Side-chain choices in a minibinder against dCTP deaminase

The binder covered a patch of dCTP deaminase built mainly from strands, together with neighboring loops and a short helical stretch. This 81-residue minibinder faced the patch chiefly with its first helix and third strand. Every structure and every effect reported here was computed, not measured.

Target sequence: MLNYTFCGGQWNGGTTVILNDKQIDKLAREGMIEPYTDHLVREEGGQKIISYGLSSFGYDLRIANEFYIFSNVCGSAVVDPKDFPEEAMVKRVVQPHEAIIIPPNTYVLGRSVEYMRIPEDVMTVCIGKSTYARCGIIVNVTPLEAGWEGHVTIEISNSTPLPAKVYAYEGILQVLFFKGERPAVTYADRKGKYQETIGVVFARV

Starting binder sequence: GDVEVEESVEFDEDGNPVEIEIVFRFRRTPEMKGRAAVILFERMLRVLAEYNLDPRDRNIRVQEYDLDDGRSAFVLQIIRR

Structure prediction before any mutation:
């Protein structure tokens, strides 16, 4: 019988507020997003790019230029979660604003340019940008938990029968930020307090 | 409200959800996107609780699509790992 939270049923009757650009701007300048761009950038060097930076109700992150792709270069490599074959991952580095080519029905791992530091009272949802989604390129990032920090690991899948381009140092996903009641357990806290055995931490936030 | 919500759930043979997909359609304006985002967030929490799911045991992904009729959609998927 886990309840949702140290807050009980409040999440259906509680108040959830999405942060606007002013609230994101304040938190970003305090260290939530580094490097931080306080507006949407839609072009660089006179060329259109897939946008990144601050918008009205979210922040567009950039994908960095280092990618990892599975490769069967060694022949019969098998992905085994109990013994991950590191030799099956090939690192690819491209120039800023150049594209990595994702073969059909394959994915790549990348990371955000931005280092994120999520406050303990902030929750997130990461949304794949429509620019890529309409092309069958699916961005898979779980919500960044309250108190979490790091570069975001981004899984990008090409679900089409055609090779697909992803542009380095350009926008890749949008993060939306929410406030509500402070979660009982944040990412920085160990899951192991007595109350955690009866609750779902993420669901409480 | 003005956010159209459509939910579908795929179950395994034991009645446990394998994939939950929820589509949120809204007029393509910043105001409606913000409103849809709040509805998505609250719905995600409610669905996780309803099915007693630990979000860390799931792949949770959201994509945004621009539709041909002047609307956008968020597609939320909660998938068994």
């Amino acid at each position: 019988m886990l309840n949702y939270t140290f807050c009980g049923g409040q999440w259906n009757g509680g108040t959830t507020v999405i942060l606007n650009d002013k609230q994101i701007d304040k938190l970003a300048r305090e260290g939530m997003i580094e490097p931080y761009t306080d507006h949407l950038v839609r072009e660089e060097g006179g060329q259109k790019i897939i946008s990144y930076g601050l918008s009205s109700f979210g922040y567009d992150l950039r994908i960095a230029n280092e990618f990892y792709i599975f490769s069967n270069v060694c022949g019969s490599a098998v992905v085994d979660p109990k013994d991950f074959p590191e030799e099956a991952m090939v690192k690819r580095v491209v120039q800023p604003h150049e594209a990595i080519i994702i073969p059909p029905n394959t994915y790549v791992l990348g990371r955000s340019v931005e280092y994120m530091r999520i406050p303990e009272d902030v929750m997130t949802v990461c949304i794949g940008k429509s620019t890529y989604a309409r092309c069958g390129i699916i961005v898979n990032v779980t919500p960044l938990e309250a108190g979490w920090e790091g570069h975001v690991t981004i899984e990008i899948s090409n679900s089409t029968p055609l090779p697909a381009k992803v542009y380095a140092y350009e926008g890749i996903l949008q993060v939306l930020f929410f406030k509500g009641e402070r979660p009982a357990v944040t990412y920085a806290d160990r899951k192991g307090k007595y109350q955690e055995t009866i609750g779902v931490v993420f669901a409480r936030v | 409200g003005d956010v159209e919500v459509e939910e579908s759930v795929e179950f395994d043979e034991d009645g446990n959800p394998v994939e939950i997909e929820i589509v949120f359609r809204f007029r393509r304006t910043p105001e409606m996107k913000g409103r849809a985002a709040v509805i998505l967030f609250e719905r995600m929490l409610r669905v996780l609780a309803e099915y007693n799911l630990d979000p860390r045991d799931r792949n949770i992904r959201v994509q945004e699509y621009d539709l041909d009729d002047g609307r956008s959609a968020f597609v939320l998927q909660i998938i068994r790992r």

Each design made one mutation in the incumbent, the best binder up to that point.

L48V, in the binder's first helix, appeared to impair predicted binding severely. The leucine had no steady target contact, yet the valine variant could not be placed reliably on the target. The shorter, beta-branched residue may have unsettled the binder's own helix.

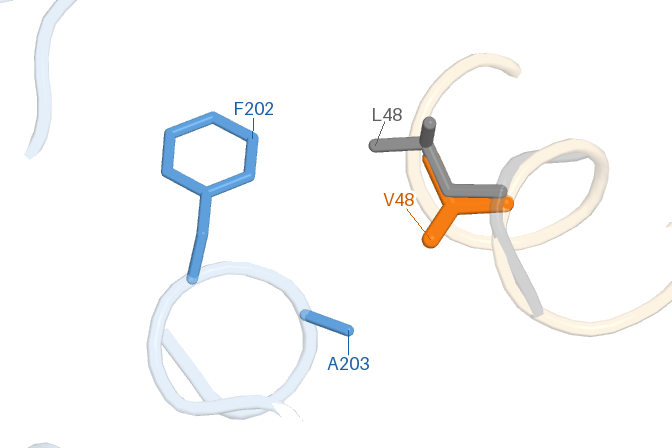
L48V is laid onto the earlier pose, with the old side chain gray, the new one orange, and target F202 and A203 blue. The close-ups each come from a single predicted structure, whose polar contacts are dashed; the text follows the consensus of the predictions, so the two can differ.

Applied to the incumbent, V38Q favored binding in the prediction and was carried forward. Valine in this helix position had rested against target I18, whereas glutamine hydrogen-bonded to the backbone of target T16 and I18. Binder E64 also gained a hydrogen bond to target Q174, while binder A37 and E42 lost their contacts. A longer side chain ending in an amide probably suited the exposed backbone of this target loop.

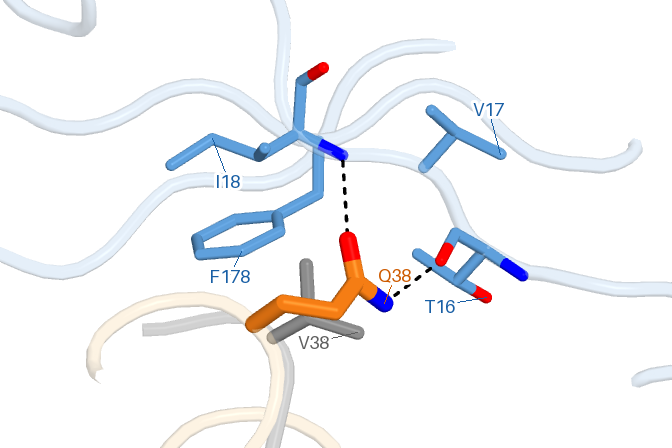
V38Q is shown with target T16, V17, I18 and F178.

Judged against the incumbent, R61S conferred improved predicted binding and was kept alongside V38Q. Arginine on the third strand had lain against target N140, and serine formed a hydrogen bond with it. The small hydroxyl may have fitted this polar spot better. Elsewhere, binder F41 gained contact with target F6, and binder L40 and I60 lost their contacts.

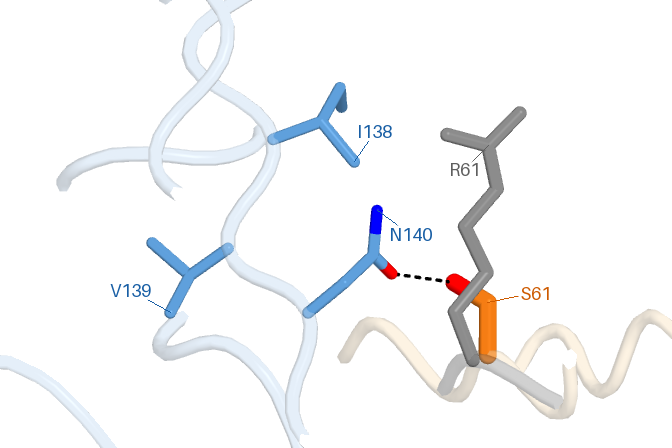
R61S is shown with target I138, V139 and N140.

With Q38E, the modelled association seemed to deteriorate. Glutamate touched target I18 and kept the bond to its backbone, but the bond to target T16 disappeared and the pose shifted. An amide both donates and accepts hydrogen bonds, while a carboxylate only accepts them, which may explain the preference for glutamine.

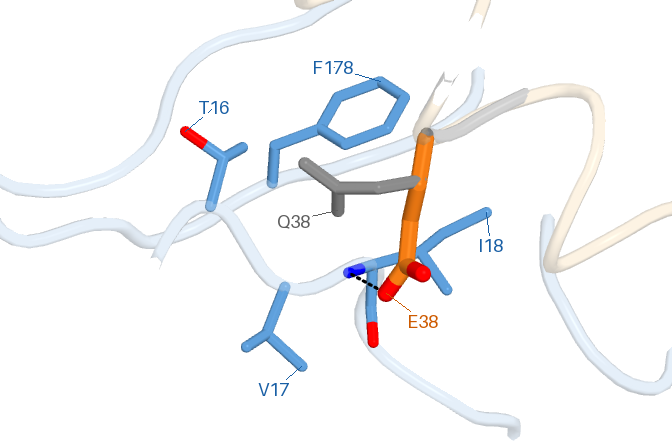
Q38E is shown with target T16, I18 and F178, the old binder laid onto the new pose.

Versus the incumbent, the V62I variant was predicted to be about as good a binder. Both residues contacted target I127 and paired through the backbone with target G128. Isoleucine also reached target V125, but this brought no evident benefit, and valine stayed in the strand.

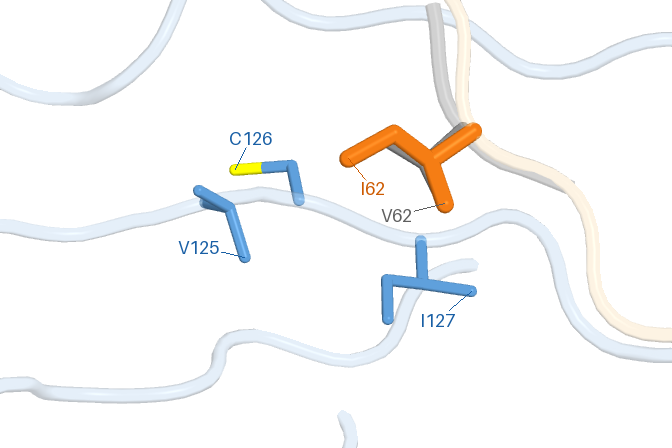
V62I is shown with target V125, C126 and I127.

M44K appeared to impair computed binding greatly. Methionine on the helix had leaned against target F6, and with lysine no dependable pose emerged. Placing a charge in this nonpolar contact was probably costly.

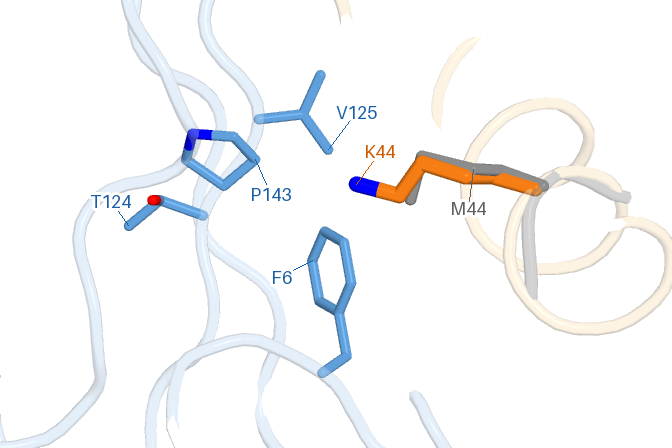
M44K is laid onto the earlier pose beside target F6, T124, V125 and P143.

Applied to the incumbent, L45W disfavored predicted binding. Tryptophan kept the leucine's contacts with target Y4 and F6 and added target W11. The contacts alone did not explain the loss, although the large ring may have fitted awkwardly between the helix and these aromatic residues.

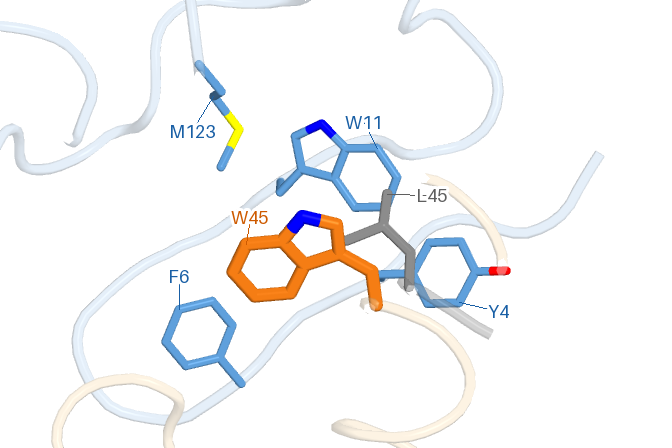
L45W is shown with target Y4, F6, W11 and M123.

Judged against the incumbent, Q63F conferred greatly diminished binding in the model. Glutamine on the third strand had lain against target I138 and hydrogen-bonded to the backbone of target V139, whereas phenylalanine only grazed target I127. The pose shifted, and binder E64 lost its backbone bonds to target G128 and S130. The ring could not replace the amide's bond and may have disturbed the adjacent pairing.

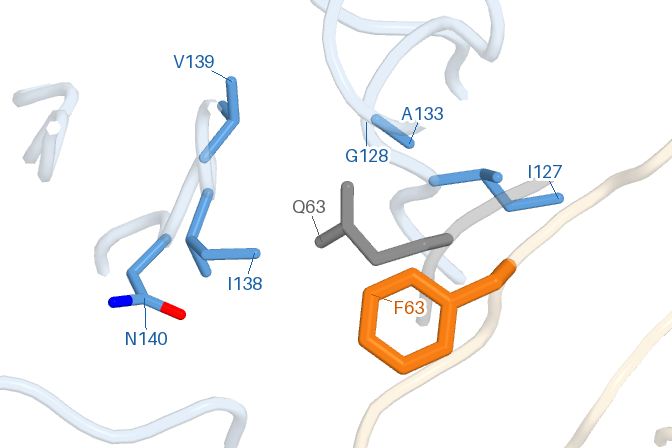
Q63F is shown with target I127, G128, I138 and V139.

With Q63S, the predicted association seemed to deteriorate sharply. Serine merely brushed target I127, G128 and I138, and was probably too short to reach the backbone of target V139. Hydrogen bonds from binder S61 to target N140 and from binder E64 to target G128 were also lost.

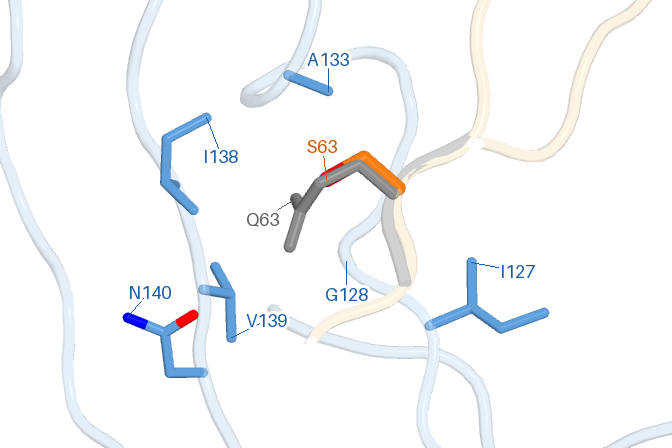
Q63S is shown with target I127, G128, I138, V139 and N140.

Versus the incumbent, the Y65R variant was predicted to be much the weaker binder. Tyrosine on the third strand had rested on A133 in the target's helix, while arginine scarcely met target S130. The pose shifted, and binder M44, Q63 and E64 each lost a contact. The flat ring may have braced the strand in a way that a flexible, charged chain could not.

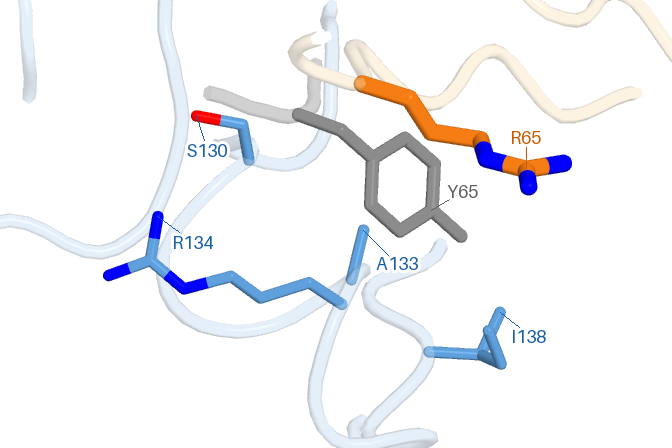
Y65R is shown with target S130, A133, R134 and I138.

Q63I appeared to impair modelled binding severely. Isoleucine preserved the contact with target I138 but not the bond to target V139, and binder S61 lost its bond to target N140. Phenylalanine, serine and isoleucine all lacked the bond to target V139, suggesting that this position needed both the reach and the amide of glutamine.

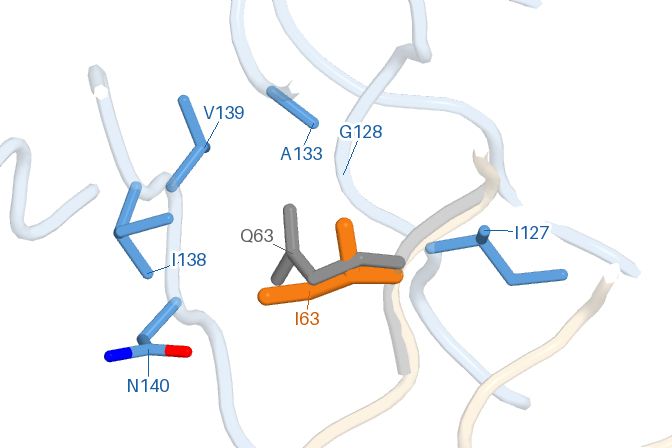
Q63I is shown with target I138, V139 and N140.

Applied to the incumbent, R81L disfavored binding in the prediction. The binder's terminal arginine had only skimmed target T142, and leucine made no lasting contact. So faint an interaction offered little explanation for the decline.

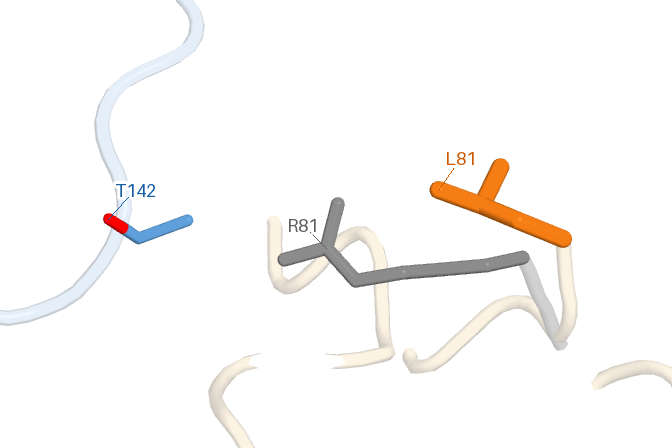
R81L is shown with target T142.

Judged against the incumbent, F41V conferred diminished predicted binding. From the helix, phenylalanine had spanned target F6, T16, M123, V125 and F178, of which valine reached only M123 and F178. The bond from binder S61 to target N140 also disappeared. The smaller side chain probably left this broad, largely hydrophobic surface underfilled.

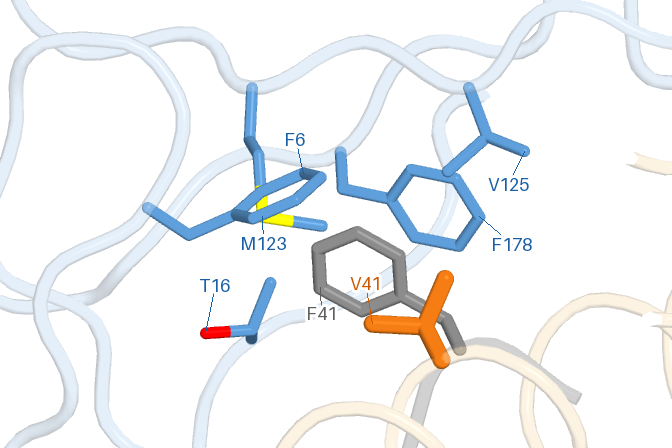
F41V is shown with target F6, T16, M123, V125 and F178.

With Q38R, the computed association seemed to deteriorate markedly. Arginine gave up the bonds to the backbone of target T16 and I18 and made only glancing contact with target F178. Binder R56 also came near target R190, a possibly repulsive pairing. Among valine, glutamate, arginine and glutamine, the last apparently best matched the target loop in length and hydrogen bonding.

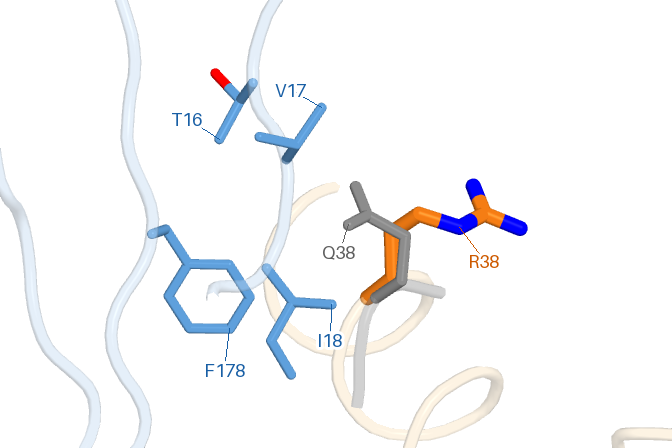
Q38R is shown with target T16, V17, I18 and F178.

Versus the incumbent, the R56N variant was predicted to be the weaker binder. Neither residue at this binder loop position held a steady contact with the target, so the contacts left the result unexplained.

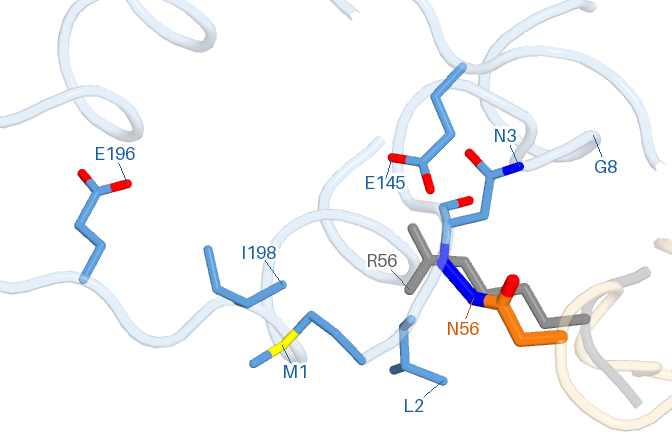
R56N is shown with target residues including M1, L2, N3, E145 and E196.

L45S appeared to impair predicted binding. Serine lost the leucine's contacts with target Y4 and F6 and hardly reached target W11. Binder F41 and M44 also parted from target F6, though F41 gained target W11. Since tryptophan had fared worse too, a medium-sized hydrophobic residue seemed the best fit.

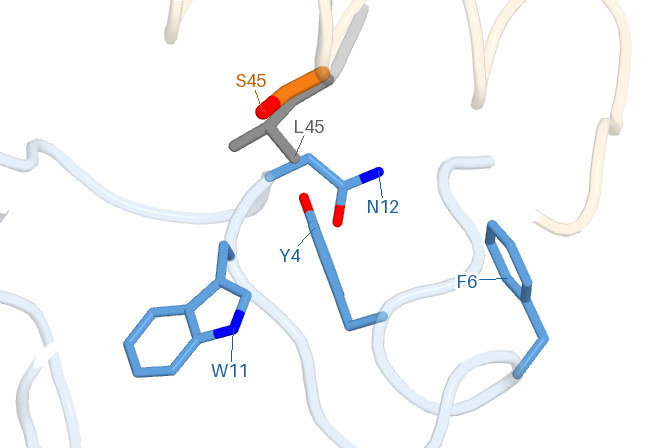
L45S is shown with target Y4, F6, W11 and N12.

Applied to the incumbent, E64V strongly disfavored modelled binding. Glutamate had paired through its backbone with target G128 and S130 and hydrogen-bonded to target Q174. Valine lay against target I127 and S130 without those bonds, and binder D66 lost its bond to target S130. Removing the polar side chain may have loosened the strand pairing, and new contacts along the binder's helix did not compensate.

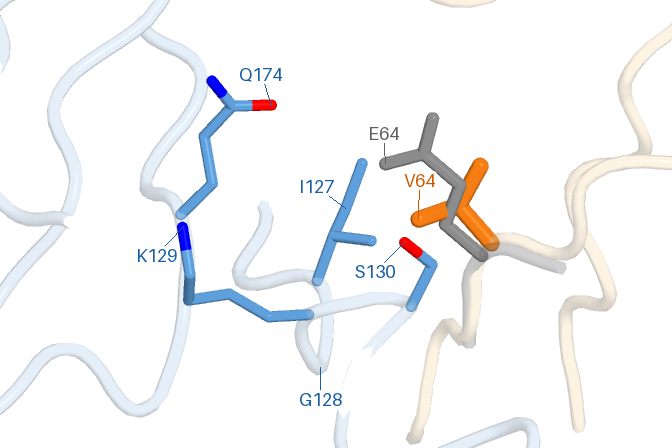
E64V is shown with target I127, G128, K129, S130 and Q174.

The best design overall carried V38Q and R61S. It was predicted to bind far better than the starting binder, and its interface was modelled with confidence.

Final binder sequence: GDVEVEESVEFDEDGNPVEIEIVFRFRRTPEMKGRAAQILFERMLRVLAEYNLDPRDRNISVQEYDLDDGRSAFVLQIIRR

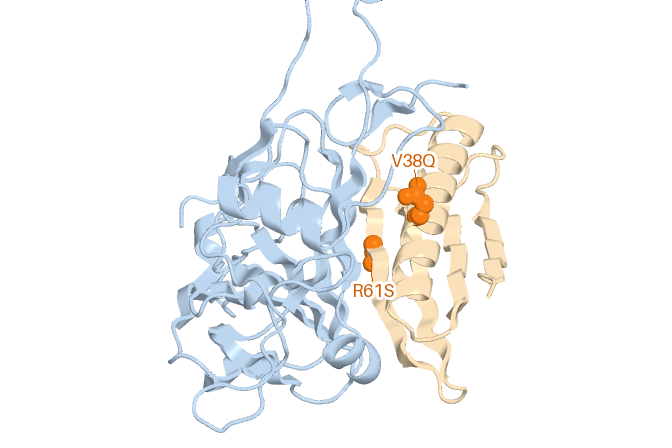
The final complex is shown with the target pale blue, the binder pale orange, and the V38Q and R61S side chains as orange spheres.

The predictions favored a binder that met this target with a largely hydrophobic helix face and a hydrogen-bonded strand. On the helix, they preferred a broad aromatic ring at 41, methionine at 44 and leucine at 45, all gathered around target F6, with glutamine at 38 for the backbone of target T16 and I18. On the strand, they favored serine at 61 for target N140, valine or isoleucine at 62 for target I127, glutamine at 63 for the backbone of target V139, glutamate at 64 for target Q174, and tyrosine at 65 for target A133.

They disfavored charged replacements at binder positions 38, 44 and 65, a small residue at 41, a much larger or smaller one at 45, and mutations that cost the strand its bonds to the target backbone. They also favored keeping binder L48, R56 and R81, although these had little or no direct contact with the target.